User: The target is a Streptomyces C40 family peptidase: LGDDSSASGRAAAAFSAAQSKIGSPYVYGASGPSSYDCSGLTSWAYAQAGVSIPRTSEAQAGIGTRLTRSQLQVGDLVFFFNDLHHVGLYAGNGQILHAPRTGTVVRYESMDTIGGPFMFGVRV
The starting antibody Fv, with chains H: and L: each numbered sequentially, is: VH: QVKLVESGGGVVQPGRSLRLSCEASGFTFSNDMDHWVRQAPGKGLEWVAVIYDDLGSTYYADSVKGRFTISRDNSKNTVFMQMDSLRAEDTAVYYCHRFSVEDDEQFFYWGQGTLVTVSS VL: DIQMTQSPSTLSASVGDRVTITCRASQFDVGELAWYQQKPGKAPKLLIYKIDSLASGVPSRFSGSGSETHFTLTISSLQPDDVATYYCQESDHRGLTFGQGTKVEIK

Predicted complex (target, then binder):
């Protein structure tokens, strides 16, 4: 699995990998290949782009410079809730691609319907 | 078959330290989360700490943060909890609990517990 | 930061009765929801995981249901061996949260 050496190439590869998993069930603790939790999806996706990121959402939040909502680009990590317990991949147009919670599947969702505040993004 | 065995409990005075160990026998998993869960006499279950099988990410309950340290020695397949500045309210049975995901299946393992008594 | 509120605290029922224990989460995006049985002097025993999946070796009279913030454990026909304390448990990125427990008694 190769990646483009640029940040935009890595993000595009990660996002494309995550798209291939739409419909996969949410399972707490899972990081692929058939099921995912929120940070399991993001870590799996970036691994497909040749980049290792931490397993937990809070640890992922610490790996780079924090981005405002207007600075987000497709494939950026996007964090929610004051305790940073939820993460997804920015999908453009105020949407994320994520594994939301038990009983759901990997899907697109508006950042405004997550159920908690957007905190910041991180570029891998 | 996974077996978890805790040790290191005992009777100590407030302000002292103890180190708990949890030895796991018999296999290799990935994506393990190793917890300590405690139960004071006559009380419910209280989560204490977790260590992840990644870069060693750790999290603690507020009641123990700054006093307890969870760690893991993979060569011994053993999880530790260093308990410093012990207080009477830390008196409890301490359980080791491993949560693993293997092939998209979840596995839950518990030890039998070790008693820590903090008393003057 | 999730809190789990369990009810009732104590439940007394006859052999053969249907028993229901509820657990309410303070947040709807629960990652994992499990139920445990605990008898005195023993470690917790897993009954249900992923809300409604029965753990290996657990009698089929136990079942779980629920979604979002409201979850239930049901014992369809209470047996003497079911006298125990029951806990719901949520998991998130940091750790575990347990309900305060429900003690189930016969009579």

Expert: All structures and outcomes here come from comparing computed predictions, not from measurements.

User: L:I51 rests against target T102, and L:R94 forms a salt bridge with target E58. Which way does L:I51E+L:R94Y move binding?

Expert: Predicted binding deteriorates sharply, leaving no reliable pose. Losing the charge pair or charging a nonpolar contact could each be responsible.

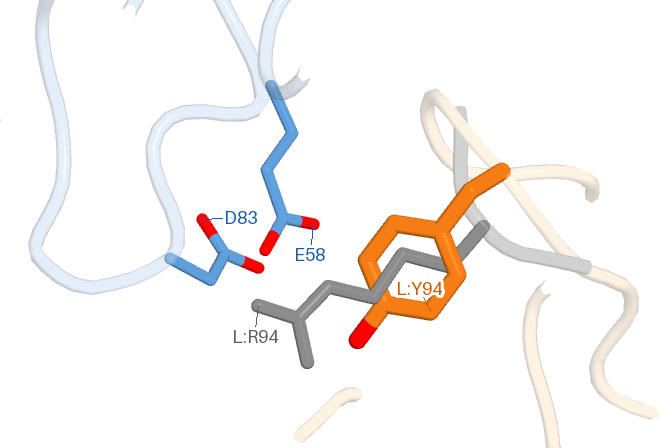
L:R94Y is overlaid on the parent pose near target E58 and D83, with the old side chain gray, the new orange and the target blue. In every panel, a dashed line is a polar contact in that particular model; the text follows the consensus of the predictions, so the two can differ.

User: H:N31 hydrogen-bonds to target S31, while L:D29 grazes target F81, H85 and R101. Is H:N31D+L:D29V better, worse or the same as the parent sequence?

Expert: About the same in the predictions, so neither change is kept. Aspartate, similar in shape to asparagine, preserves the bond, and valine makes no lasting contact.

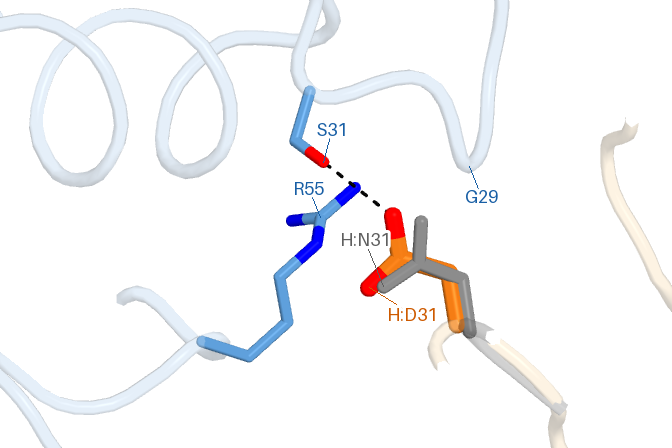
H:N31D is shown with target G29, S31 and R55.

User: H:Q106 touches target V27 and hydrogen-bonds to the backbone of target Y28, a residue L:S91 also contacts. Would H:Q106I+L:S91F be a gain or a loss?

Expert: A predicted loss. Phenylalanine still meets target Y28, but isoleucine disengages, and H:M33 loses target Y28 while H:D104 loses its bond to target S34. Removing glutamine's hydrogen-bonding amide plausibly contributes.

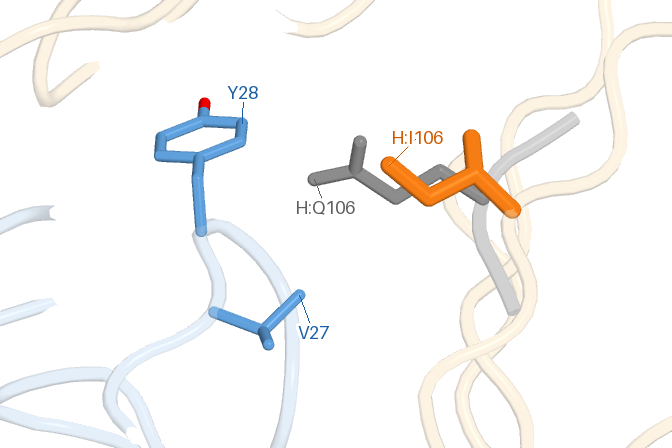
H:Q106I is shown with target V27 and Y28.

User: H:V101 lies against target G29 and A30, and H:D104 hydrogen-bonds to target S34 and S35. Is H:V101P+H:D104K likely to reinforce the interaction?

Expert: No, it is predicted to undermine it severely, with no dependable placement. Proline may distort CDR-H3, and lysine cannot accept hydrogen bonds from serines as aspartate does.

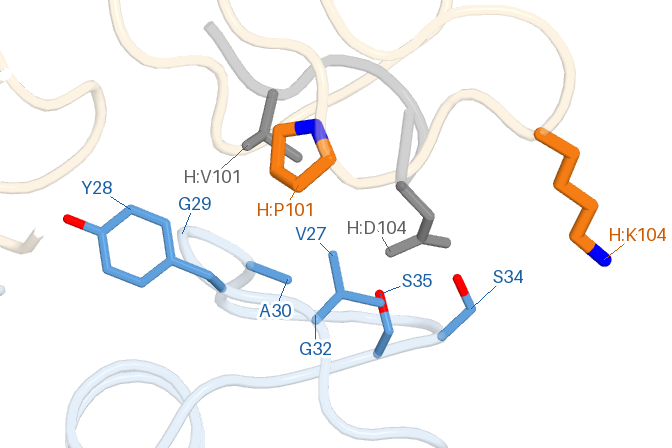
H:V101P+H:D104K is shown with target G29, A30, S34 and S35.

User: The L:D92 backbone bonds to target Y28, while L:H93 contacts target E58, D83 and H85. Which binds more strongly, L:D92P+L:H93Y or the parent sequence?

Expert: The parent sequence, by a wide predicted margin. The variant's pose is uncertain. Proline might bend CDR-L3 away from its backbone bond, or tyrosine might crowd the site.

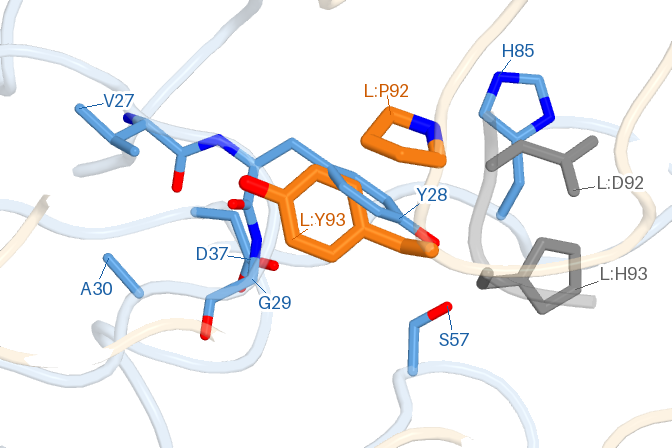
L:D92P+L:H93Y is overlaid on the parent pose near target Y28, S57 and H85.

User: H:F99 presses against target Y28, and L:G31 brushes target Y26, Y28 and T102. How does binding shift with H:F99W+L:G31S?

Expert: Modelled binding falls steeply, and no convincing complex emerges. Both changes add bulk near target Y28, where room may be limited.

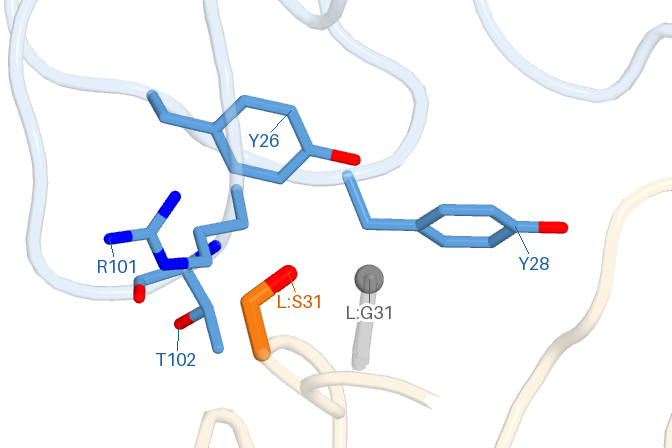
L:G31S is overlaid on the parent pose near target Y26, Y28 and T102.

User: H:D54 sits against target R55, and H:Y59 hydrogen-bonds to target T56. Is H:D54G+H:Y59F better, worse or the same?

Expert: Far worse by prediction, without a trustworthy pose. CDR-H2 gives up both an acid beside arginine and a hydrogen-bonding hydroxyl, and either could matter.

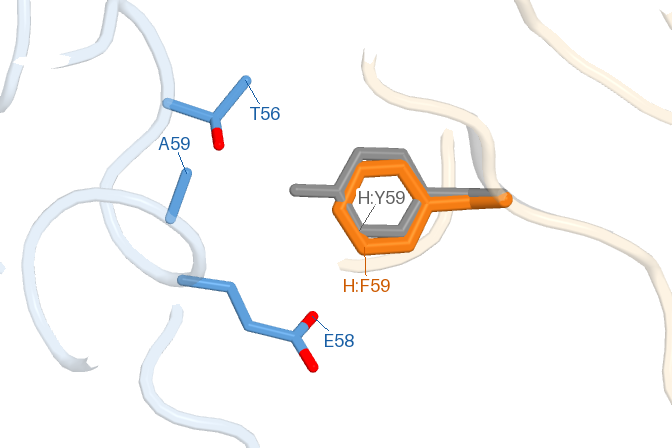
H:Y59F is overlaid on the parent pose near target T56, E58 and A59.

User: H:S30 has no stable contact, while L:H93 touches target E58 and H85 and bonds to the target's D83 backbone. Is H:S30T+L:H93E a gain or a loss?

Expert: A predicted gain, making this the parent sequence. Glutamate settles against target T56 and S57 and bonds to the latter's backbone, although H:D104 loses hydrogen bonds to target S34 and S35. Threonine stays unengaged, so the likelier contributor is glutamate, whose carboxylate suits backbone amides at the start of a helix.

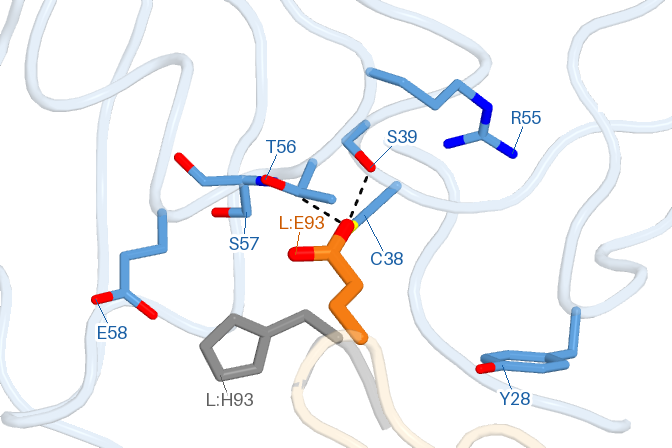
L:H93E is shown with target T56, S57 and E58.

User: L:Q27 skims target D83 and H85, and L:S91 contacts target Y28. How does L:Q27F+L:S91H rank against the parent sequence?

Expert: Their predicted binding looks equivalent, so the parent sequence stays. Histidine keeps the contact with target Y28 and phenylalanine finds no steady partner. L:R94 switches its salt bridge from target E58 to D83, perhaps an even trade.

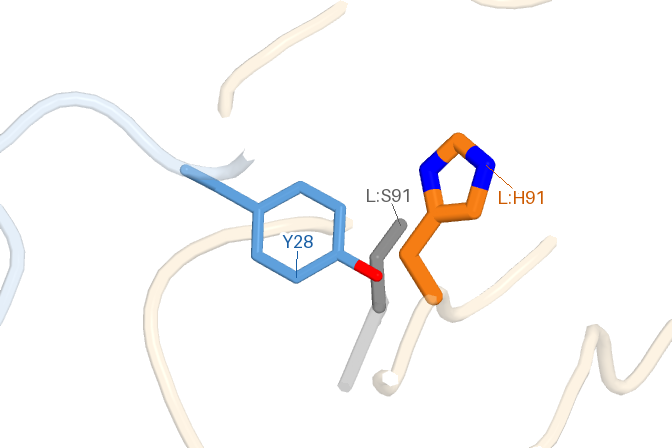
L:S91H is shown with target Y28.

User: L:F28 lies against target R101 and G115, and L:I51 against target T102. Which way does L:F28W+L:I51L move binding?

Expert: No clear shift is predicted, and neither change carries forward. The larger tryptophan also reaches target I114, while leucine lets go of target T102, so the effects may cancel.

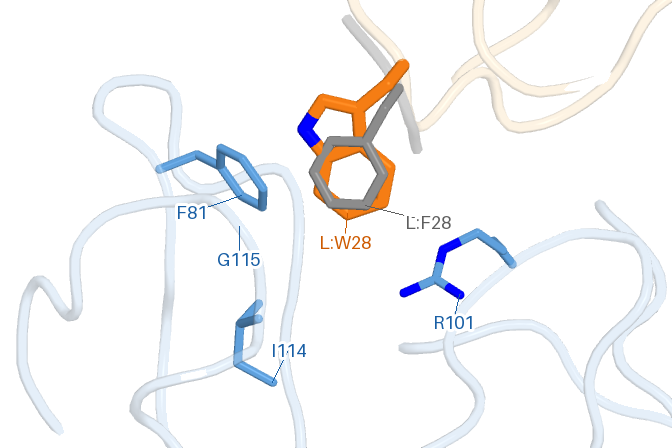
L:F28W is shown with target R101, I114 and G115.

User: H:M33 contacts target Y28 and G29, and L:V30 lightly touches target R101 and T102. Is H:M33A+L:V30N likely to reinforce the interaction?

Expert: Yes, reinforcement is predicted, and this becomes the parent sequence. Neither new residue holds a steady contact, so direct contacts do not explain it. Elsewhere, H:L55 reaches target I53, the L:E93 backbone bonds to target Y28, and L:R94 pairs with target D83, while L:D29 loses a bond to target H85 and L:E93 packs less against target S57. The loops may be resettling.

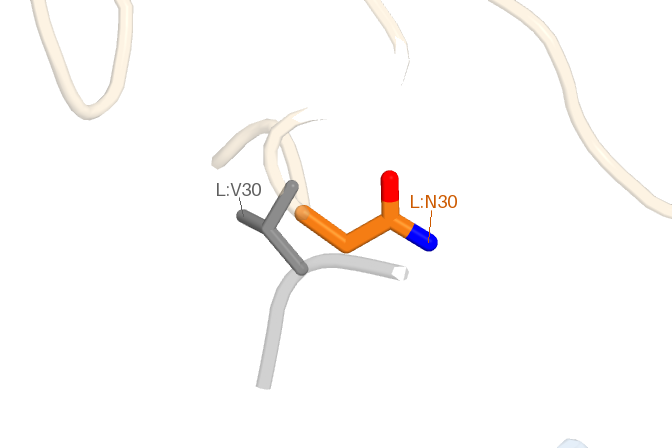
L:V30N is shown with no target residue near enough to draw.

User: H:Y52 leans on target R55 and T56, and L:D92 now only grazes target Y28. Which binds more strongly, H:Y52K+L:D92T or the parent sequence?

Expert: The parent sequence is predicted to be far stronger, and the variant has no reliable pose. Replacing an aromatic ring with a positive charge beside arginine is a plausible cause.

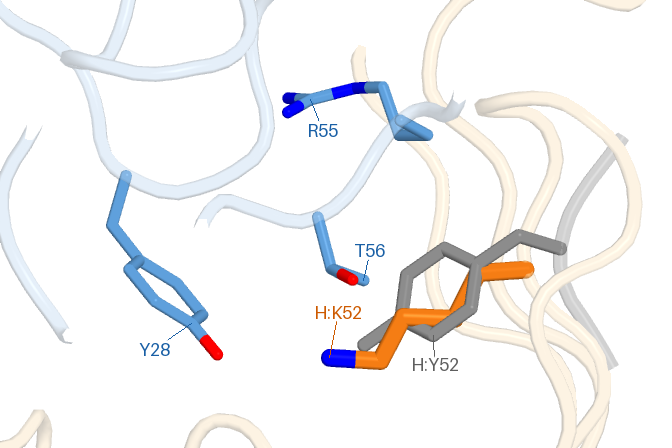
H:Y52K is overlaid on the parent pose near target Y28, R55 and T56.

User: H:Y52 contacts target R55 and T56, while L:E93 touches target T56, bonds to target Y28, S39 and S57, and lies near the like-charged target D37. What does H:Y52W+L:E93G do to binding?

Expert: Computed binding deteriorates greatly. Tryptophan keeps tyrosine's contacts, but glycine retains only the backbone bond to target Y28. L:R94 also loses target D83, though H:D104 gains packing against target S34. The missing glutamate side chain seems the likelier cause.

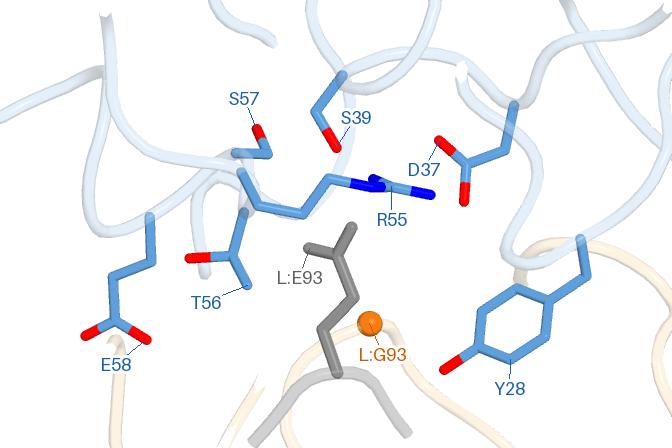
L:E93G is shown with target Y28, D37, S39, T56 and S57.

User: H:G56 has no regular partner, and L:S91 rests against target Y28. Is H:G56I+L:S91A better, worse or the same?

Expert: Better in the predictions, so both changes are kept. Isoleucine makes no lasting contact and alanine only brushes target Y28. The benefit may be indirect, as L:E93 regains packing against target S57, bonds to the target's E58 backbone and no longer sits close to target D37.

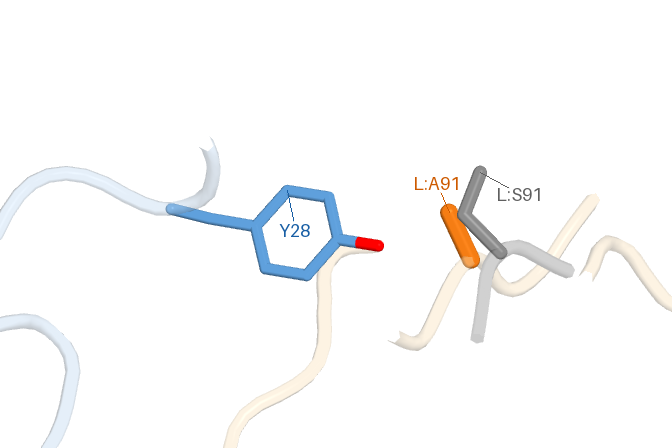
L:S91A is shown with target Y28.

User: Which design is best overall?

Expert: H:S30T+H:M33A+H:G56I+L:V30N+L:S91A+L:H93E has a confidently modelled interface and is predicted to bind far better than the start. Its sequence is: VH: QVKLVESGGGVVQPGRSLRLSCEASGFTFTNDADHWVRQAPGKGLEWVAVIYDDLISTYYADSVKGRFTISRDNSKNTVFMQMDSLRAEDTAVYYCHRFSVEDDEQFFYWGQGTLVTVSS VL: DIQMTQSPSTLSASVGDRVTITCRASQFDNGELAWYQQKPGKAPKLLIYKIDSLASGVPSRFSGSGSETHFTLTISSLQPDDVATYYCQEADERGLTFGQGTKVEIK

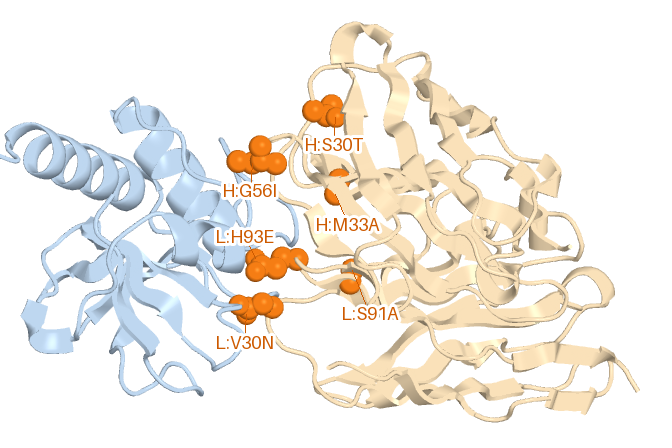
The final complex shows the target pale blue, the binder pale orange and the changed side chains as orange spheres.

User: What does this target want from a binder?

Expert: The predictions favor surrounding target Y28 with packing from H:F99 and L:E32 and hydrogen bonds from H:Q106 and the CDR-L3 backbone. Nearby, nonpolar H:V101 covers target G29 and A30, while polar H:N31 and acidic H:D104 bond to target serines. Target R55 and T56 suit the tyrosines H:Y52 and H:Y59 and the acid H:D54. Glutamate at L:93 engages the target's S57 and E58 backbone, and positive L:R94 pairs with target E58 and D83. Small side chains fit at H:33 and L:91, although the latter also tolerates histidine.

Because the changes come in pairs, individual effects remain inferences. Still, the predictions argue against prolines at H:101 or L:92, lysines at H:52 or H:104, added bulk at H:99 and L:31, and stripping the polar groups from H:D54, H:Y59, H:Q106, L:E93 or L:R94.